User: What chemical problem does a nanobody face on the antibiotic biosynthesis monooxygenase from an Anaerolineae bacterium?

Model: The site is mostly helical, with glutamines, serines and charged side chains surrounding a few aromatic rings. Water already serves those polar groups well, so a binder has to replace the hydrogen bonds it displaces while fitting against the nonpolar surface between them. All structures and binding outcomes here are computed, and none comes from an assay.

User: The target sequence is: MIVIHVVVSIKPEYQAEFVSQEQKFMAAAQQMAGCRSFSLYKDVHQENTFAIYETWETSADFENYQQSDLFSQYRQSIGPMLMGEPTSNYYNAAPLTN

The starting nanobody, our first template, is: QVQLQESGGGLVQAGGSLRLSCAVSGSISSIIEVGWYRQAPGKQREFVASIKSTGSLYYRDSVKGRFTISRDNAKNTVYLQMNSLKPEDTAVYYCNALARNSENRLKLYDYWGQGTQVTVSS

Modelled complex:
């Protein structure tokens, strides 16, 4: 299982628009093959900061997502909203509780 | 890794045409998408057009039918043909490449050119 943890900082004027766009994108991404979860979180201690958590069945499923029209369109729409470069962390993981 | 060099900007009258070029060098096989963004003074950088390594093309709605993105693989160059130019197309145009990391292919990096000025006079 592939786990992706992304931290993004969003320009103050785009906070509400980012959340709205991200919700639409997440709904579409969750329909893609191998997507197991896709969630948005707000950092309660850092203004303008969100975390995105993704889980994918295989690395090939995630690579196919990165090559998709959906991913390209997402990057094109949210790029102007960003304050700096996102931080992404990638893990190959298995659940300990199943 | 990836280096980008833009050319072809300049001053043109409304209704005119320009062709922008983005010469790509370095780790070219790692590139999954090349595109153009633009930024007018006091505005946010916005997407214009892109071409994926798979051949898929994308356009901002406001340029669709006027701009054409293309690729010459022999020259490792991506072009933006801009026709029917309007004053609102005035901006600095930046080439962008999205590439995979050589050590962790799931990790993607954006590379940017220095930009080329396009000015459309009315």
């Amino acid at each position: 299982m592939i786990v992706i943890h992304v931290v993004v900082s969003i320009k103050p004027e785009y906070q509400a628009e980012f959340v709205s766009q991200e919700q639409k994108f997440m709904a579409a991404a969750q329909q893609m093959a191998g997507c197991r979860s896709f969630s948005l979180y707000k950092d309660v201690h850092q203004e303008n900061t969100f975390a995105i958590y993704e889980t994918w069945e295989t690395s090939a499923d995630f690579e196919n997502y990165q090559q998709s029209d959906l991913f390209s369109q997402y990057r094109q729409s949210i790029g102007p909203m960003l304050m700096g470069e996102p931080t992404s962390n990638y893990y190959n993981a298995a659940p300990l509780t199943n | 890794q990836v280096q980008l060099q833009e050319s072809g900007g300049g001053l043109v009258q409304a209704g005119g045409s320009l062709r922008l070029s983005c010469a790509v060098s370095g780790s070219i096989s790692s590139i999954i998408e090349v595109g153009w963004y633009r930024q007018a003074p006091g505005k946010q950088r916005e997407f214009v057009a892109s071409i994926k390594s798979t051949g898929s093309l994308y356009y901002r709605d406001s340029v669709k039918g006027r701009f054409t993105i293309s690729r010459d693989n022999a020259k490792n160059t991506v072009y933006l043909q801009m026709n029917s130019l309007k004053p609102e197309d005035t901006a600095v145009y930046y080439c962008n490449a999205l590439a995979r990391n050589s050590e962790n292919r799931l990790k993607l990096y954006d590379y940017w050119g220095q930009g080329t000025q396009v000015t459309v006079s009315s």

Numbering runs sequentially along each chain, with no antibody scheme. Would L98W be expected to raise or lower binding?

Model: Lower it, most likely. Leu98, in the binder's CDR3, rests against the target's Arg75. Tryptophan keeps that contact and reaches the target's Phe71, but the binder's Leu108 loses its own contact with that ring. Although hydrogen bonds appear elsewhere, the bulky indole may be displacing a neighbor that already fits. Leucine stays.

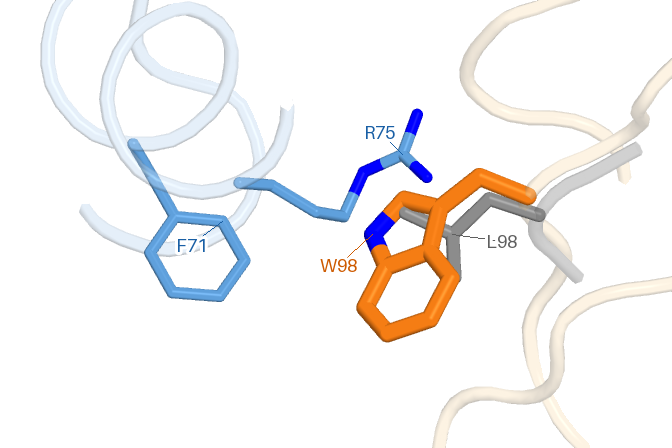
L98W beside Phe71 and Arg75, with the old side chain gray, the new one orange and target residues blue. Dashes in these pictures mark polar contacts in a single prediction; the text counts only contacts that most of the models share.

User: Is S50V, in CDR2, an upgrade?

Model: Yes, a predicted upgrade. The binder's Ser50 only grazes the target's Gln76, and valine makes no lasting contact. Around it, the binder's Tyr37, Ser53 and Ser56 gain hydrogen bonds to the target's Gln76, Gln67 and Asp69, respectively, while its Tyr58 leaves the target's Ser72. Valine suits β-strands and may help position these neighbors. This candidate becomes the template.

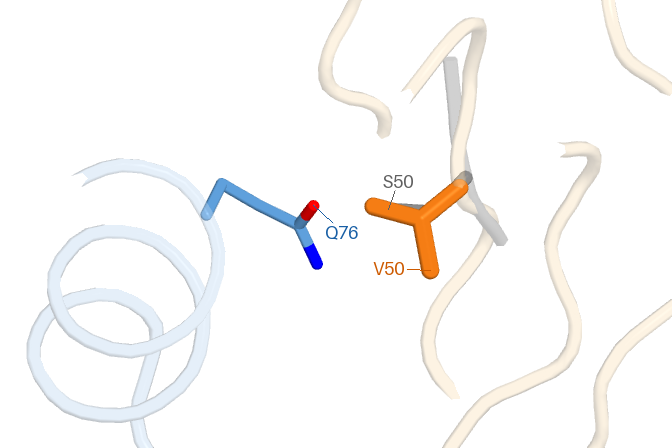
S50V with the target's Gln76.

User: Would L106N, in CDR3, tighten or loosen the grip on the target?

Model: Loosen it greatly, the predictions say. The binder's Leu106 nestles among the target's Ser59, Phe62, Glu63 and Tyr90, and its backbone hydrogen-bonds to Gln66 there. Asparagine makes only a backbone hydrogen bond with Tyr90, and the binder shifts. A small polar amide is probably a poor filling for this partly aromatic pocket.

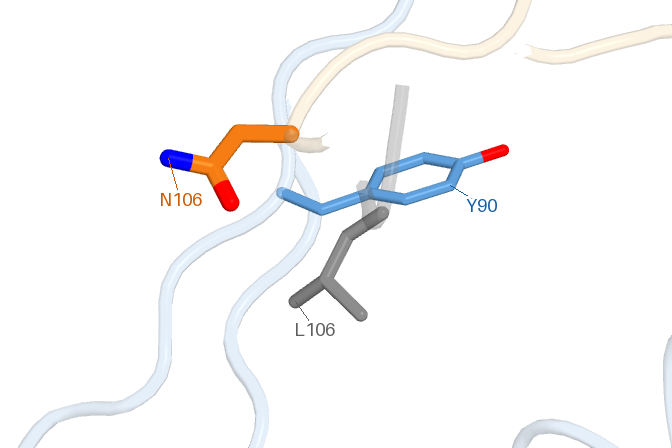
L106N with the target's Tyr90, the two binders superimposed.

User: Could D110S boost predicted binding?

Model: No, it is predicted to reduce binding. Asp110, in the binder's CDR3, forms a salt bridge with the target's Arg75, whereas serine finds no stable partner. The aspartate also lies near the target's like-charged Glu85, but the bridge appears to be worth more than relief from that repulsion.

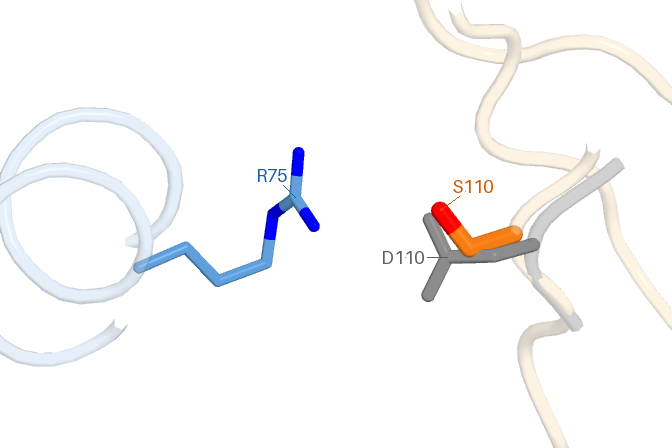
D110S with the target's Arg75.

User: Would L108Y be expected to strengthen or weaken binding?

Model: Weaken it sharply, most likely. Leu108, also in the binder's CDR3, lies against the target's Gln66 and Phe71. With tyrosine, no reliable bound arrangement emerges, so there are no new contacts to interpret. The longer, rigid ring may not fit where leucine does.

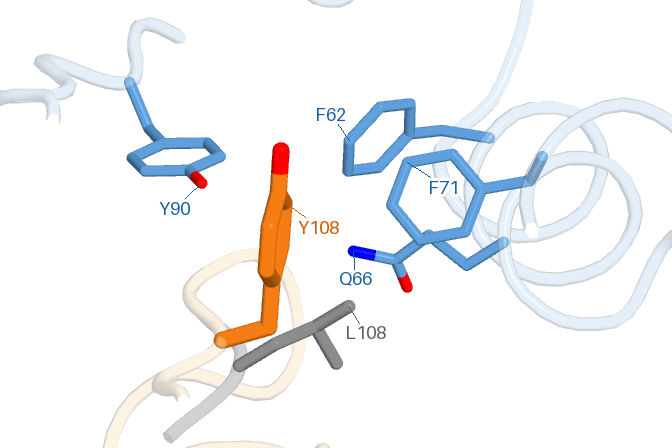
L108Y with the target's Phe62, Gln66, Phe71 and Tyr90.

User: Is L106I an improvement?

Model: No, it is predicted to be a large downgrade. Of leucine's pocket contacts, isoleucine keeps only the target's Tyr90, and the backbone bond to Gln66 goes too. The two side chains are equally large and similarly greasy, so shape is the likely cause: isoleucine branches right beside the backbone, which may keep it from settling in.

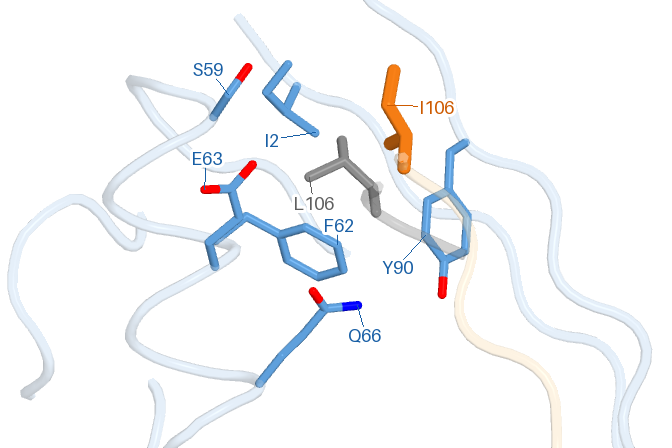
L106I with the target's Ser59, Phe62, Glu63, Gln66 and Tyr90.

User: Would Y58K/L106Y tighten or loosen the hold?

Model: Loosen it, in the prediction. The binder's Tyr106 preserves leucine's pocket contacts and backbone bond. In CDR2, Lys58 still touches the target's Gln73 but gives up tyrosine's contact and hydrogen bond with Asp69, and several hydrogen bonds elsewhere disappear. Because the substitutions come together, neither can be assigned the loss, and neither is kept.

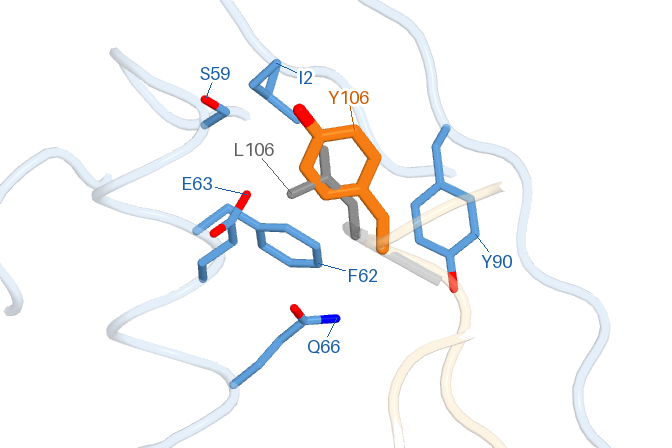
L106Y with the target's Ser59, Phe62, Glu63, Gln66 and Tyr90.

User: Could Y109E, in CDR3, increase the computed affinity?

Model: Yes, it likely does. Neither tyrosine nor glutamate at binder position 109 holds a contact with the target, and the only interface change is a lost hydrogen bond from the binder's Gln44 to the target's Lys11. The contacts do not explain the gain. The template now carries S50V/Y109E.

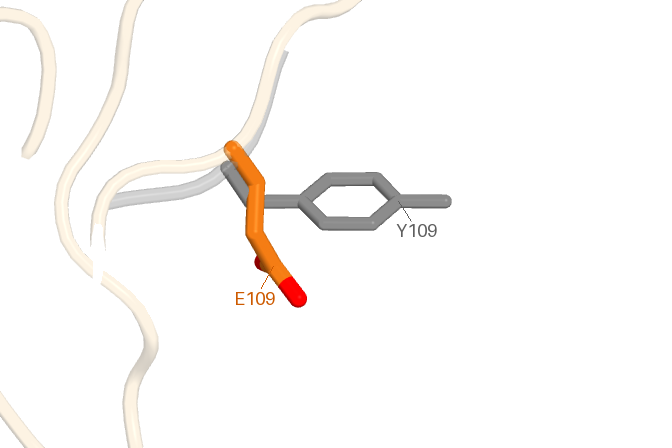
Y109E, with no target residue close enough to be drawn.

User: Would V50Y/S56K be expected to raise or lower binding?

Model: Neither; it is predicted to leave binding about unchanged. Unlike valine, the binder's Tyr50 reaches the target, hydrogen-bonding to Asp69 and leaning on Ser72 and Gln76. Lys56 touches Asp69 but loses the hydrogen bond that the binder's Ser56 makes to it. These changes may offset each other, and the template stays as it is.

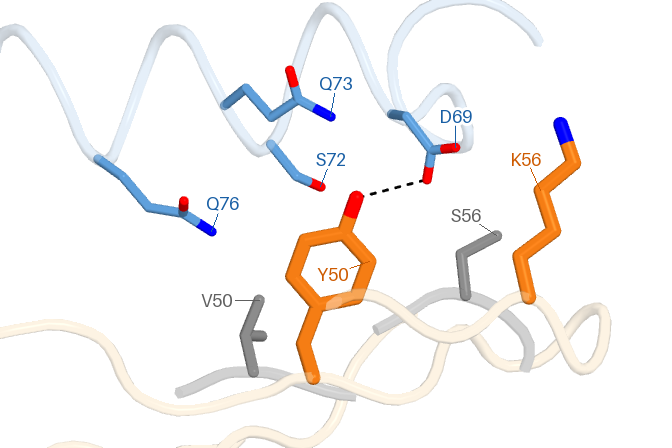
V50Y/S56K with the target's Asp69, Ser72, Gln73 and Gln76.

User: Is L108H an upgrade?

Model: No, a steep downgrade by the predictions. Histidine still meets the target's Phe71 but loses leucine's contact with Gln66. A flat, polar ring probably matches this space less well than a branched hydrocarbon does.

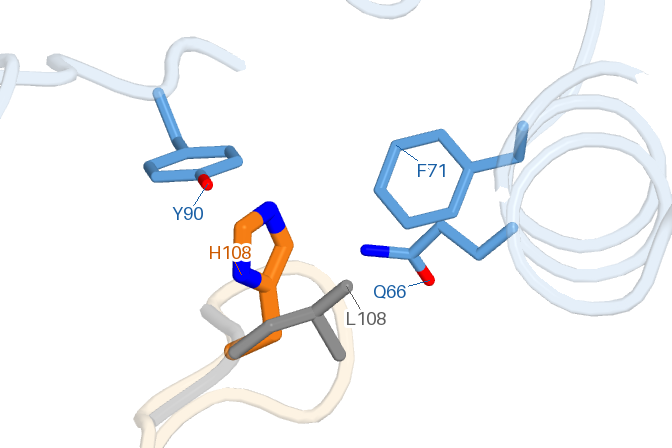
L108H with the target's Gln66, Phe71 and Tyr90.

User: Would K52L/Y58L, both in CDR2, tighten or loosen the grip?

Model: Tighten it, as modelled. In the template, the binder's Lys52 touches the target's Gln67 and Ser68 and hydrogen-bonds to Ser72 and the Gln67 backbone, while its Tyr58 rests on Gln73. Afterward, both leucines lie against Ser72, Leu58 keeps Gln73, and the binder's Arg100 gains a hydrogen bond to Gln67. Covering this helix with compact nonpolar groups may cost less than stripping water from a lysine, though neither substitution can be credited alone. Both join the template.

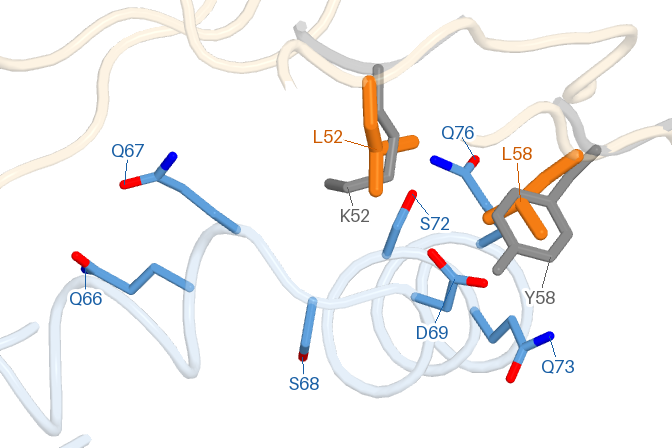
K52L/Y58L with the target's Gln67, Ser68, Ser72 and Gln73.

User: Could T54F, in the same loop, boost predicted binding?

Model: No, it is expected to reduce binding severely. The binder's Thr54 just brushes the target's Gln67. Phenylalanine instead meets the target's Tyr14, Pro80 and Met81, with the nanobody docked differently. Those greasy contacts belong to another arrangement, so they are not simply added to the existing interface.

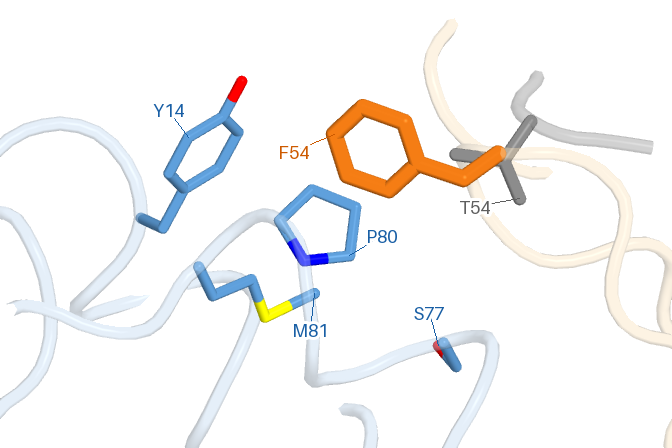
T54F with the target's Tyr14, Pro80 and Met81, the two binders superimposed.

User: Would R100W, in CDR3, be expected to raise or lower binding?

Model: Lower it a great deal, most likely. The binder's Arg100 runs along the target's Glu63 and hydrogen-bonds to that residue's backbone, as well as to Gln66 and Gln67. Tryptophan yields no trustworthy complex. Its indole presumably cannot replace the spread of donors that arginine presents on a flexible arm.

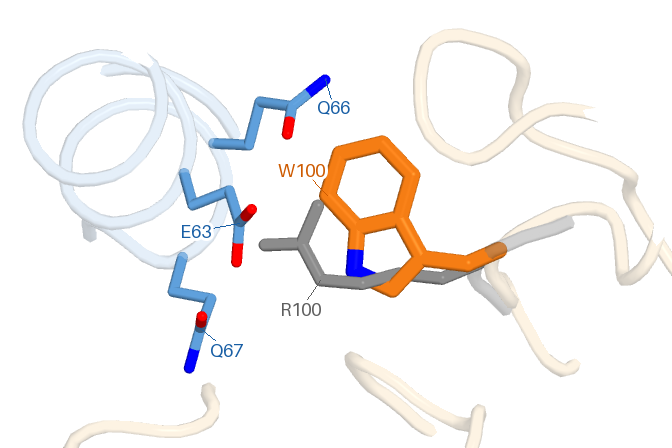
R100W overlaid on the template complex, with the target's Glu63, Gln66 and Gln67.

User: Is L108G a step up?

Model: No, it is a large predicted step down. Without a side chain here, the binder loses leucine's contacts with the target's Gln66 and Phe71 and adopts another orientation, where Gly108 merely skims the target's Ala16. Together with tyrosine and histidine, this suggests that the space needs filling by something of leucine's shape and character.

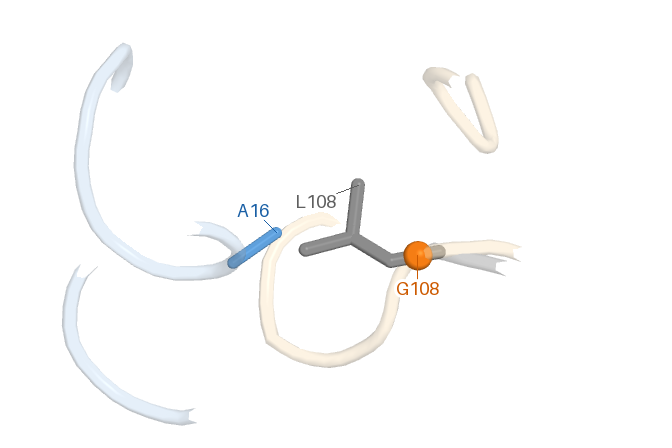
L108G with the target's Ala16, the two binders superimposed.

User: Would R105K/L106N tighten or loosen the hold?

Model: Loosen it drastically, the modelling suggests. The template's Arg105 forms a salt bridge with the target's Glu63, right beside Leu106 in its pocket, and this candidate has no dependable bound position. L106N is already very damaging alone in an earlier template, so the pair says little about lysine at 105.

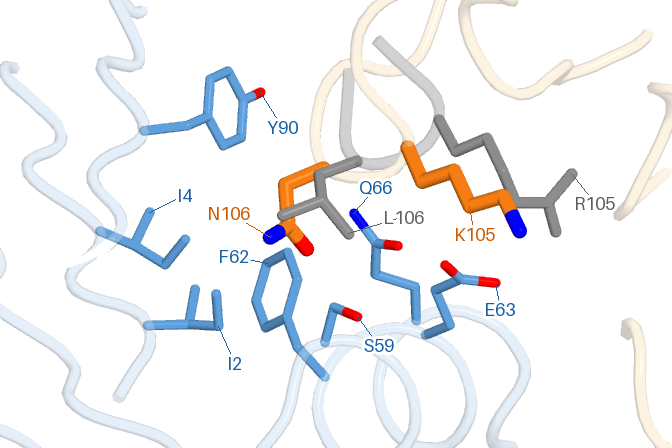
R105K/L106N overlaid on the template complex, with the target's Ser59, Phe62, Glu63 and Tyr90.

User: Could N104W/L108H strengthen the modelled binding?

Model: No, it is predicted to weaken binding greatly. Asn104, in the binder's CDR3, makes only glancing contact with the target's Tyr90, while Leu108 covers Gln66 and Phe71. After both substitutions, the binder cannot be placed with confidence. The earlier result for L108H could account for that, leaving tryptophan's own effect unknown.

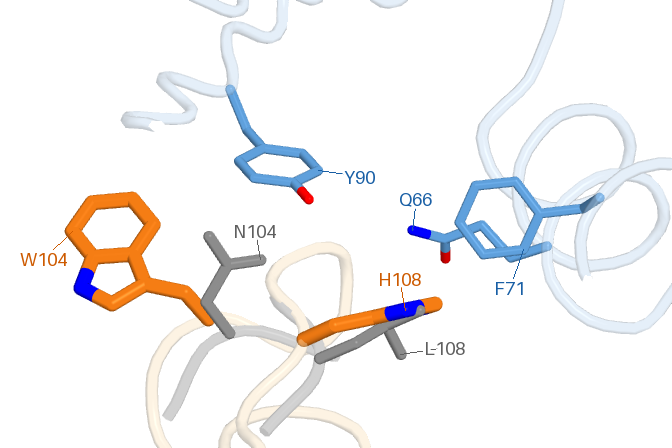
N104W/L108H with the target's Gln66, Phe71 and Tyr90.

User: Would L98F be expected to raise or lower affinity?

Model: Lower it, most likely. Phenylalanine lies against the target's Arg75 just as leucine does, gaining no partner, and the binder's Ile32 loses touch with the target's Gln66. Aromatic rings often pair well with arginine, but both rings tried here fare worse, perhaps because their bulk disturbs neighboring contacts.

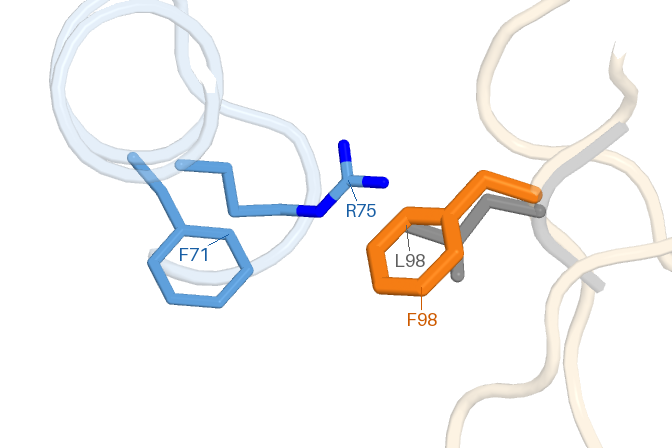
L98F with the target's Phe71 and Arg75.

User: Is L106M an upgrade?

Model: No, more of a sidegrade in the predictions. Methionine keeps the target's Ser59, Phe62 and Tyr90, along with the backbone bond to Gln66. It reaches the target's Ile2 and lets go of Glu63, which the binder's Arg105 now lies against. A flexible nonpolar chain seems to fill the pocket about equally well, and the template keeps leucine.

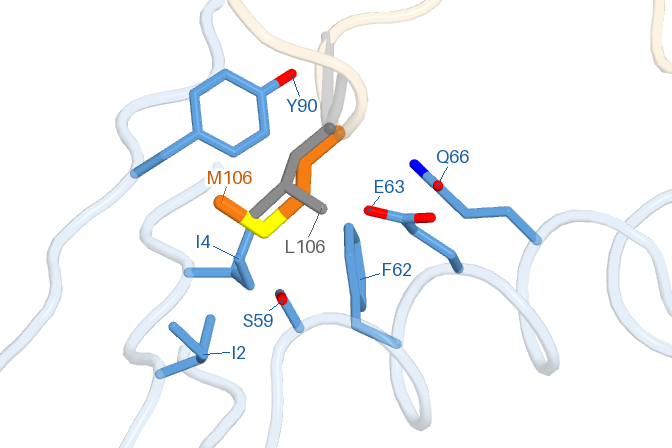
L106M with the target's Ile2, Ser59, Phe62, Glu63, Gln66 and Tyr90.

User: Would L106Q tighten or loosen the grip?

Model: Loosen it badly, as computed. No credible complex emerges to replace leucine's fit among the target's Ser59, Phe62, Glu63 and Tyr90. Glutamine resembles methionine in length and flexibility, so its polar amide is the probable obstacle, in keeping with the result for asparagine.

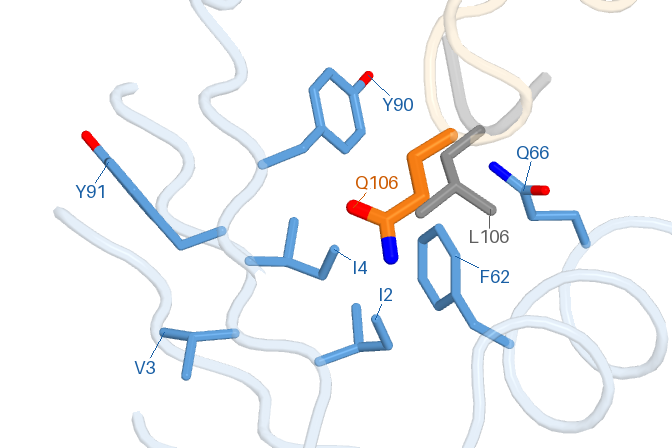
L106Q overlaid on the template complex, with the target's Ile2, Phe62, Gln66 and Tyr90.

User: Which design comes out best overall?

Model: The template carrying S50V/K52L/Y58L/Y109E. It is predicted to bind far better than the starting nanobody, and its interface is modelled with confidence.

Its sequence is: QVQLQESGGGLVQAGGSLRLSCAVSGSISSIIEVGWYRQAPGKQREFVAVILSTGSLLYRDSVKGRFTISRDNAKNTVYLQMNSLKPEDTAVYYCNALARNSENRLKLEDYWGQGTQVTVSS

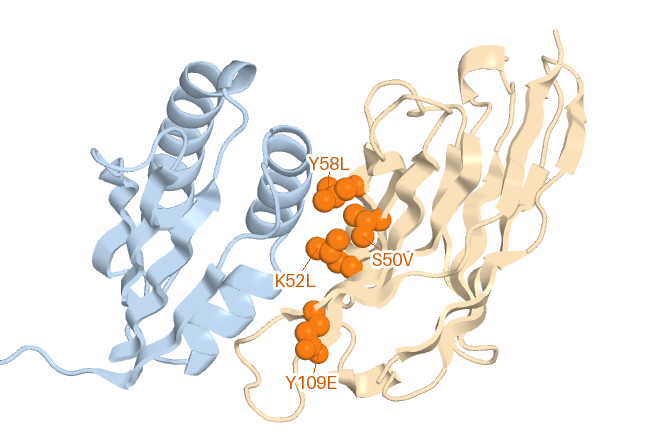
The whole final complex, with the target pale blue, the binder pale orange and the side chains that differ from the start as orange spheres.

User: What does this target want from a binder?

Model: The predictions favor a CDR3 with closely fitted nonpolar side chains among polar contacts. Binder position 106 needs leucine or methionine in the pocket by the target's Phe62 and Tyr90. Position 108 prefers leucine against the target's Gln66 and Phe71, as does position 98 against Arg75. Around them, the binder's Arg100 should hydrogen-bond to the target's Glu63, Gln66 and Gln67, and its Asp110 should pair with Arg75. The salt bridge from the binder's Arg105 to Glu63 persists too, though its worth is never isolated.

In CDR2, the predictions favor leucines at 52 and 58, as a pair, over the target's Ser72 and Gln73. Valine at 50 and glutamate at 109 also help without steadily touching the target.

The predictions argue against amides or isoleucine at binder position 106, rings or glycine at 108, aromatic bulk at 54, 98 or 100, and removing the charge at 110. On this surface, a larger side chain or an extra contact is no guarantee of better predicted binding.